# Designing a minibinder against a grass MATH domain

The surface covered by the binder consisted of β-strands and neighbouring loops on a MATH domain-containing protein from the grass family, Poaceae. It offered hydrophobic side chains, charged groups and exposed backbone. The binder was a 70-residue miniprotein with two helices. All structures and binding outcomes here were computed, and none came from an assay.

Target sequence: MTSLRKLKKQSSGFLVNNNCVFGVEFIKVTTSKANKTSETLFVQKTSISNAPKTYTWDIEDFFALKNPDYSPEFEVGGYKWYISMYPSREGNHLSLHLNLKKTNDLPNDTGNLVELTLSIKKKEADNRRKGTGRCQFSRKARSWGWSKFISLEDFKDSSNGYLVKTKCCVEVEVAIIGSSGQESG

Starting binder: QNYFFRNSGKSVRERIRILEEFIAVVQEDLDIVKARGDDDDDSKQRIARFEEFLDLLRAKLRKARAELAQ

In silico complex, binder last:
Amino acid sequence: MTSLRKLKKQSSGFLVNNNCVFGVEFIKVTTSKANKTSETLFVQKTSISNAPKTYTWDIEDFFALKNPDYSPEFEVGGYKWYISMYPSREGNHLSLHLNLKKTNDLPNDTGNLVELTLSIKKKEADNRRKGTGRCQFSRKARSWGWSKFISLEDFKDSSNGYLVKTKCCVEVEVAIIGSSGQESG
Amino acid sequence: QNYFFRNSGKSVRERIRILEEFIAVVQEDLDIVKARGDDDDDSKQRIARFEEFLDLLRAKLRKARAELAQ
């Protein structure tokens, strides 16, 4: 228990200009190994479970987007995901959400604790607008993010470098922290 | 660190321990979000989903504890 509790509390998912500020320090905690005949198998999807996966959505023409519009699908944790954007939410904000694609493989009694970081890159790679947080995703609750990710005034301001002519770049990092799912055996 | 609740090969006692740990993690995340006090719709949705998730995990824990008592 003590080693499993050394994880620092994650920040509550806040947005800052240029960079996300984390008030939480993550220390990886490894559960003990059991190797005897009575051992309990803790089957992890290790190739898809602990490492964050990054997907980059390059938008060639922001002004041609539908409201909302969607990224191509990508895979994380054995599930398919996509980013949704409202290029103009209520006329004054751009929204970004991560979406879990509907699938028959996700039972109603399964919830996933997901850590996500959505960002819009600036012309310079070190600066980006981003938001980080953890949220539960399930068959019935498949979309979460920021309805007011950035103001359109700030996004369209050429001096900020988010929108270069017609192009912008959205990125998401996704990590599945845990699942309530039934074991597959 | 991942909290996957796989039943294959696990005793009822081990499933209980894993559920207790996962509930503690989700509760801590919920407490952090509530402590921020944000009142926007995204924050309210997030809190509601965490609360529903805790209800789900606690129901699984009660079921596992009942199985142990048999």

Each round made changes to the parent, meaning the best design up to that point, and was judged against it.

## Round 1: Q1→S + E21→M

In the Q1→S + E21→M variant, predicted recognition of the target was better. Q1, in the binder's N-terminal loop, had grazed target I177, whereas serine made no lasting contact. In helix 1, E21 had lacked a steady partner, and methionine brushed target V43.

The binder also shifted. Its R15 gained a salt bridge to target E39 and its I18 settled against target I27 and L41, while its Y3, F4 and R36 lost contacts. A nonpolar residue may have suited the area around V43, but neither change was tested alone. Both were carried forward in the new parent.

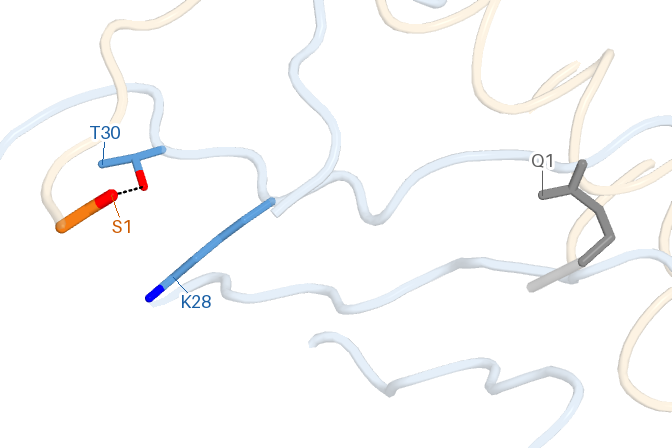
Q1→S near target K28 and T30, with the old binder laid onto the new pose; close-ups show the old side chain in gray, the new in orange and target residues in blue. In every panel, a dashed line is a polar contact in that particular model; the text follows the consensus of the predictions, so the two can differ.

## Round 2: S1→Q + R49→Q

With S1→Q + R49→Q, the binder was predicted to bind about as well as before. Neither residue at position 1 held the target. R49, in helix 2, had hydrogen-bonded to the backbone of target Q136, A141 and S143. The shorter glutamine kept the Q136 bond and still lay against target C135 and A141. Meanwhile, binder Q45 picked up the S143 backbone, perhaps compensating. The parent stayed.

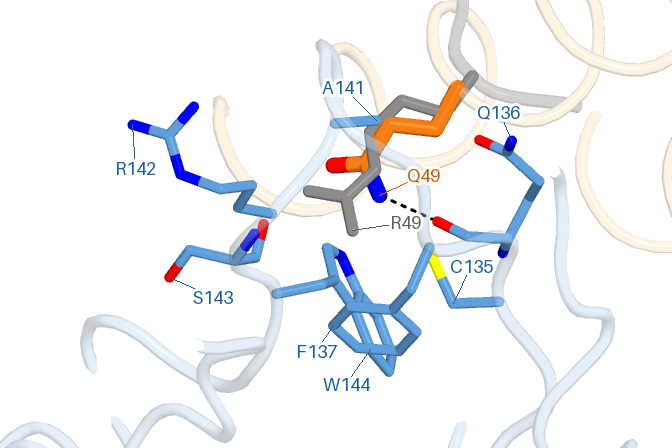
R49→Q beside target C135, Q136, A141 and S143.

## Round 3: K10→P

Following K10→P, the modelled complex was about equally stable. K10, early in helix 1, had no steady partner in the parent. Proline, often tolerated near the start of a helix, rested on target V29, but the bridge from binder R15 to target E39 disappeared. Gain and loss may have cancelled, and the change was not kept.

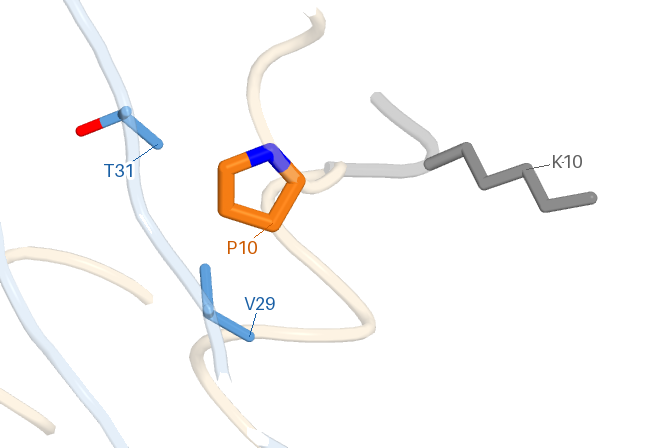
K10→P near target V29 and T31, with the old binder laid onto the new pose.

## Round 4: M21→E + F53→Q

With M21→E + F53→Q, predicted binding weakened sharply, and the binder could not be placed reliably. M21 had skimmed target V43, while F53, in helix 2, had lain across target G111, N112 and Q136. Flat aromatic rings can cover backbone-rich surfaces that flexible glutamine covers poorly. Since the starting design had docked with E21, losing the ring was the likelier cause, although the pair left this unproven. Both changes were discarded.

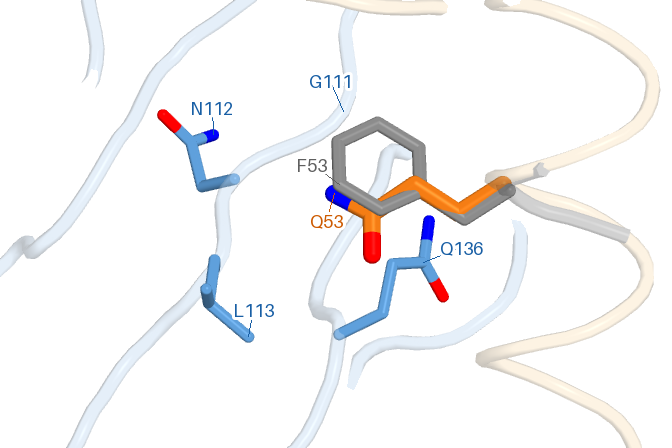
F53→Q laid onto the parent's pose, beside target G111, N112, L113 and Q136.

## Round 5: L57→F

The L57→F change severely compromised predicted affinity. L57, in helix 2, had only grazed target S180, and the variant had no trustworthy docking. So light a contact did not explain the loss. The larger ring may have crowded the interface or disturbed the binder's own packing. Leucine stayed.

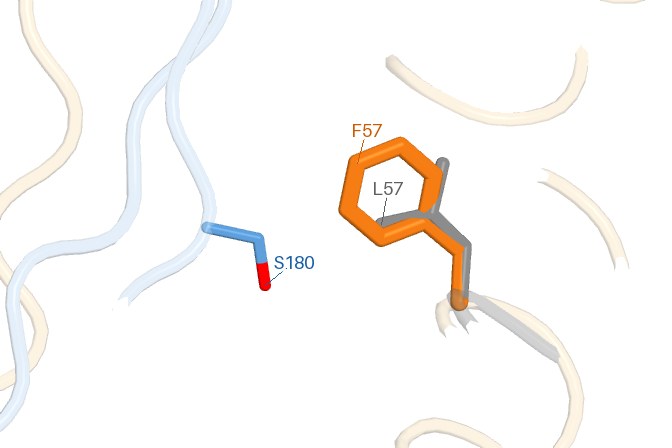
L57→F laid onto the parent's pose, near target S180.

## Round 6: F50→M + L57→A

The F50→M + L57→A variant was predicted to engage the target far less strongly than the parent did. F50, in helix 2, had nestled against target L113, R134 and C135, with L57 lightly touching target S180. No dependable complex emerged for the variant. Trading a rigid ring for a flexible chain while shortening the leucine plausibly removed too much nonpolar packing, but the two effects could not be separated. Neither change was kept.

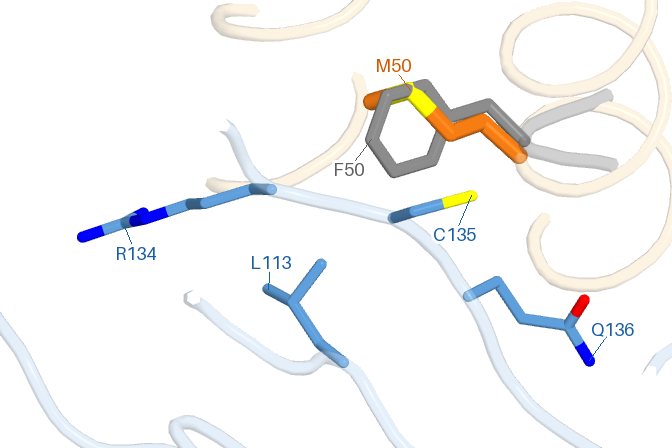
F50→M laid onto the parent's pose, beside target L113, R134, C135 and Q136.

## Round 7: S1→Y + F53→Y

In the S1→Y + F53→Y variant, computed recognition was much poorer. S1 had been free of the target, whereas F53 had covered target G111, N112 and Q136, and the variant's placement was uncertain. Tyrosine preserves the ring but adds a hydroxyl, which needs room and a hydrogen-bond partner. As in round 4, the result suggested that this site preferred phenylalanine, though the accompanying change prevented firm attribution. The parent stood.

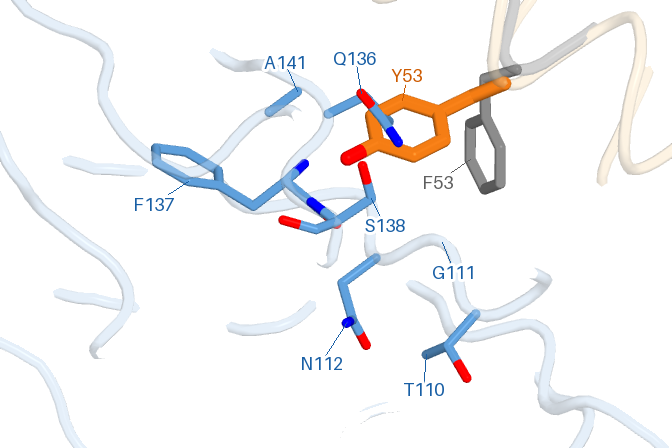
F53→Y laid onto the parent's pose, near target G111, N112, Q136 and F137.

## Round 8: R15→H + F50→S

With R15→H + F50→S, the binder ended up binding worse in the prediction. In helix 1, histidine still met target L41 but lost arginine's salt bridge to target E39, consistent with its shorter, mostly neutral side chain. The small, polar serine gave up F50's packing against target L113, R134 and C135. The binder moved, and its D29 lost the salt bridge to target R134. Either change could have contributed, and both were dropped.

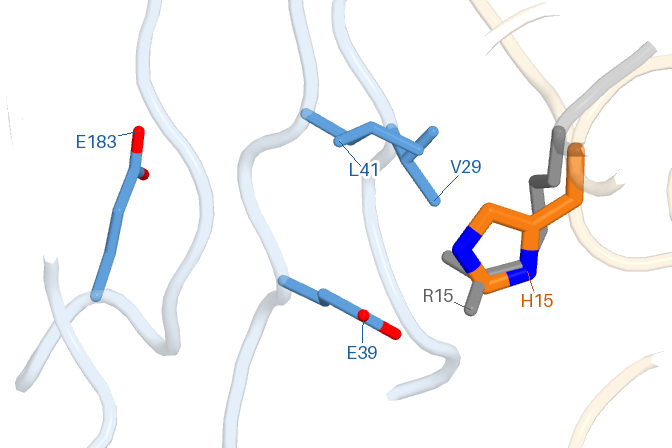
R15→H near target V29, E39 and L41.

## Round 9: D29→Y

Following D29→Y, the modelled complex was far less stable. D29, in helix 1, had paired with the positive charge of target R134, and with tyrosine no reliable binding geometry was found. This single change removed the complementary charge and added bulk, either of which might have been responsible. Aspartate was retained.

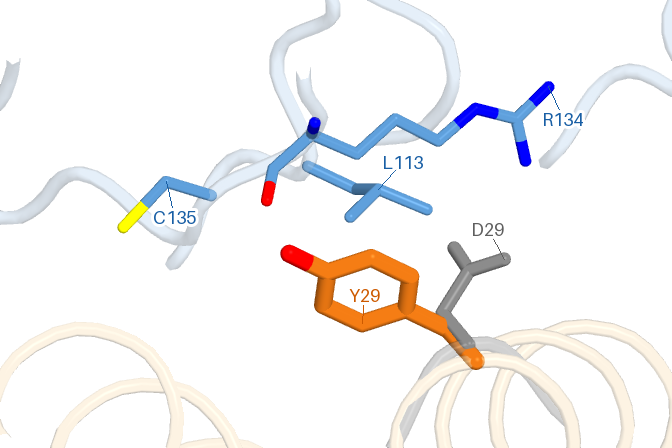
D29→Y laid onto the parent's pose, near target L113, R134 and C135.

## Round 10: Y3→E

With Y3→E, predicted binding held steady. Neither tyrosine nor glutamate at this position in the binder's N-terminal loop touched the target consistently, which probably explained why such different chemistry mattered so little. The parent was unchanged.

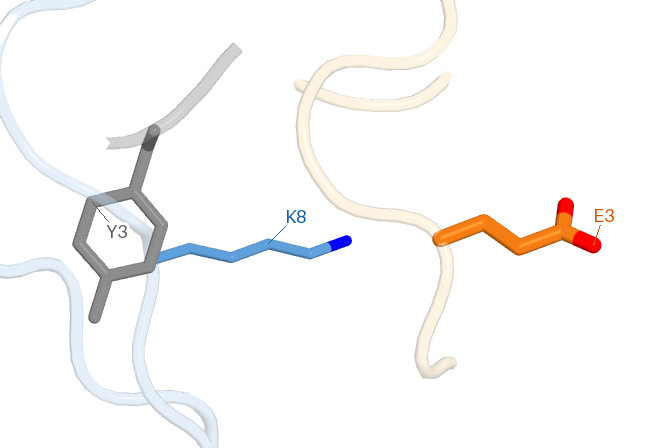
Y3→E near target K8, with the old binder laid onto the new pose.

## Round 11: R49→I

The R49→I change greatly reduced predicted affinity, leaving no credible docked arrangement. Arginine had both packed against the target and bonded to its backbone at Q136, A141 and S143. Isoleucine is branched near its backbone and has no side-chain hydrogen-bond donor. Together with the tolerance of glutamine in round 2, this suggested a need for a flexible donor rather than for positive charge itself. Arginine stayed.

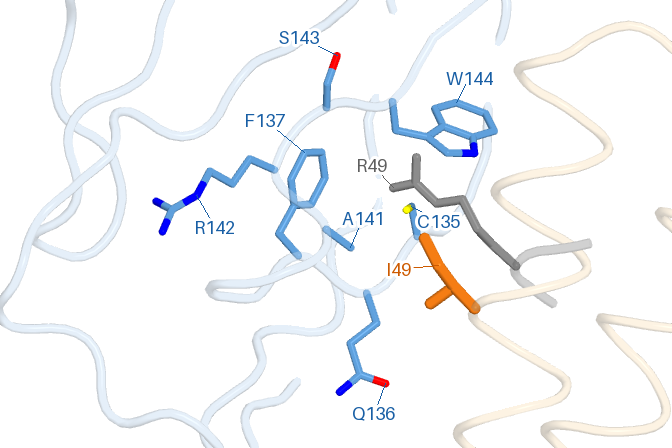
R49→I beside target C135, Q136, A141 and S143.

## Round 12: F50→L

The F50→L variant was predicted to engage the target less strongly than the parent did. Where phenylalanine had packed against target L113, R134 and C135, leucine merely brushed target L113 and Q136. The binder shifted, pulling its I18 away from target I27 and F42. Hydrophobicity alone seemed insufficient: the ring's size and shape probably mattered, in keeping with the variants carrying methionine or serine here. The change was rejected.

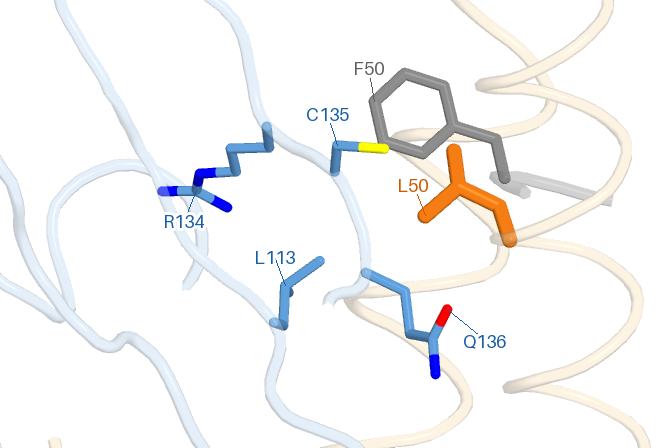
F50→L beside target L113, R134, C135 and Q136.

## Round 13: F5→W

In the F5→W variant, predicted recognition was intact. F5, in the binder's N-terminal loop, had no persistent contact in the parent, and tryptophan found none either. The larger ring apparently added no useful surface, and it was not adopted.

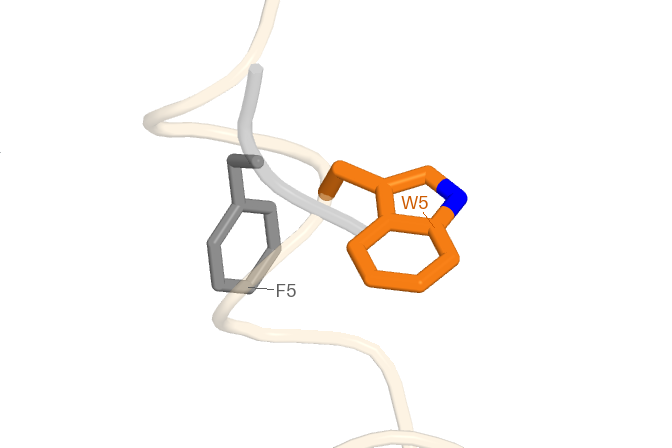
F5→W with the old binder laid onto the new pose and no target residue close enough to draw.

## Round 14: Y3→F

As for Y3→F, the binder was expected to bind about as well as before. Removing the hydroxyl left this loop residue still without a steady partner. As with glutamate, the likely reason was that the position lay outside the interface. The parent remained.

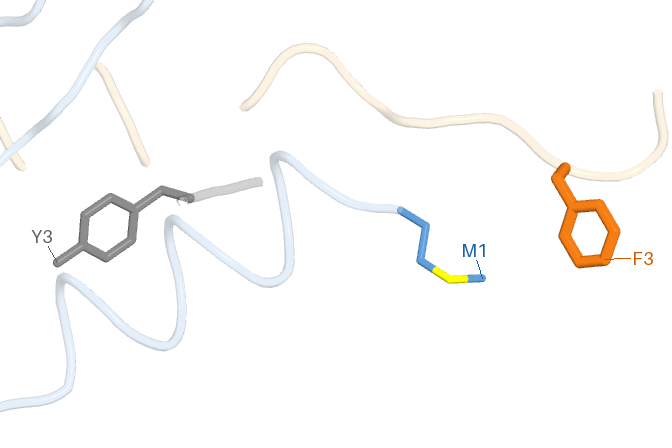
Y3→F near target M1, with the old binder laid onto the new pose.

## Round 15: R46→Q

Following R46→Q, the modelled complex was more stable. In helix 2, both arginine and glutamine hydrogen-bonded to the backbone of target R134 and packed against target C135 and W144, so the contacts did not explain the gain. Glutamine may have done the same job without placing a positive charge near the target's arginine. This variant became the new parent.

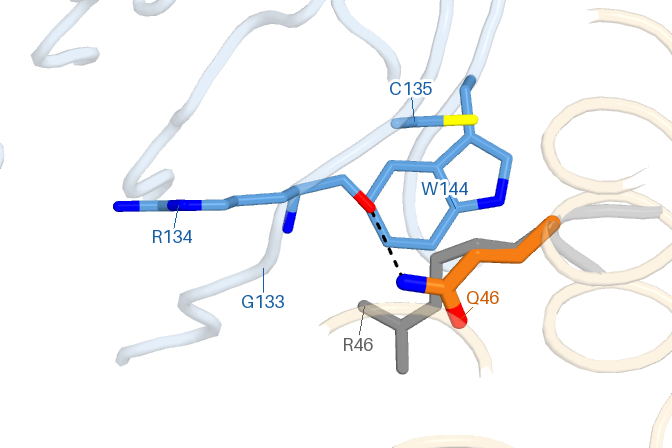
R46→Q beside target G133, R134, C135 and W144.

## The resulting design

The best design overall carried Q1→S + E21→M + R46→Q. It was predicted to bind far better than the starting binder, with a confidently modelled interface.

Final binder: SNYFFRNSGKSVRERIRILEMFIAVVQEDLDIVKARGDDDDDSKQQIARFEEFLDLLRAKLRKARAELAQ

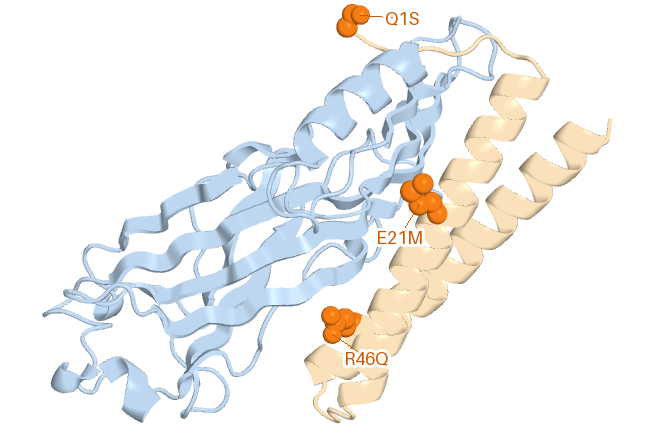
The whole final complex, with the target in pale blue, the binder in pale orange and side chains that differ from the start as orange spheres.

## What this target wants from a binder

On helix 2, the predictions favored phenylalanine at binder position 50, against target L113, R134 and C135. They probably favored it at 53 too, over target G111 and N112, although that position was never changed alone. Flexible hydrogen-bond donors suited the exposed target backbone: glutamine at 46, and arginine or apparently glutamine at 49. Binder D42 also bonded to target W144 and S147, and binder K60 to target D109 and S180, but neither was tested.

On helix 1, the predictions favored aspartate at 29, opposite target R134. The best model also placed nonpolar I18, L19, F22 and V25 against the target patch formed by I27, L41, V43 and L113, though these were never varied. Evidence for M21 and R15 came only from paired changes, and R15's salt bridge was lost in one variant without a net cost.

The changes to avoid, according to the predictions, were a smaller side chain at 50, isoleucine at 49, tyrosine at 29, phenylalanine at 57 and probably a polar group at 53. The substitutions tried at binder positions 3, 5 and 10 made little predicted difference.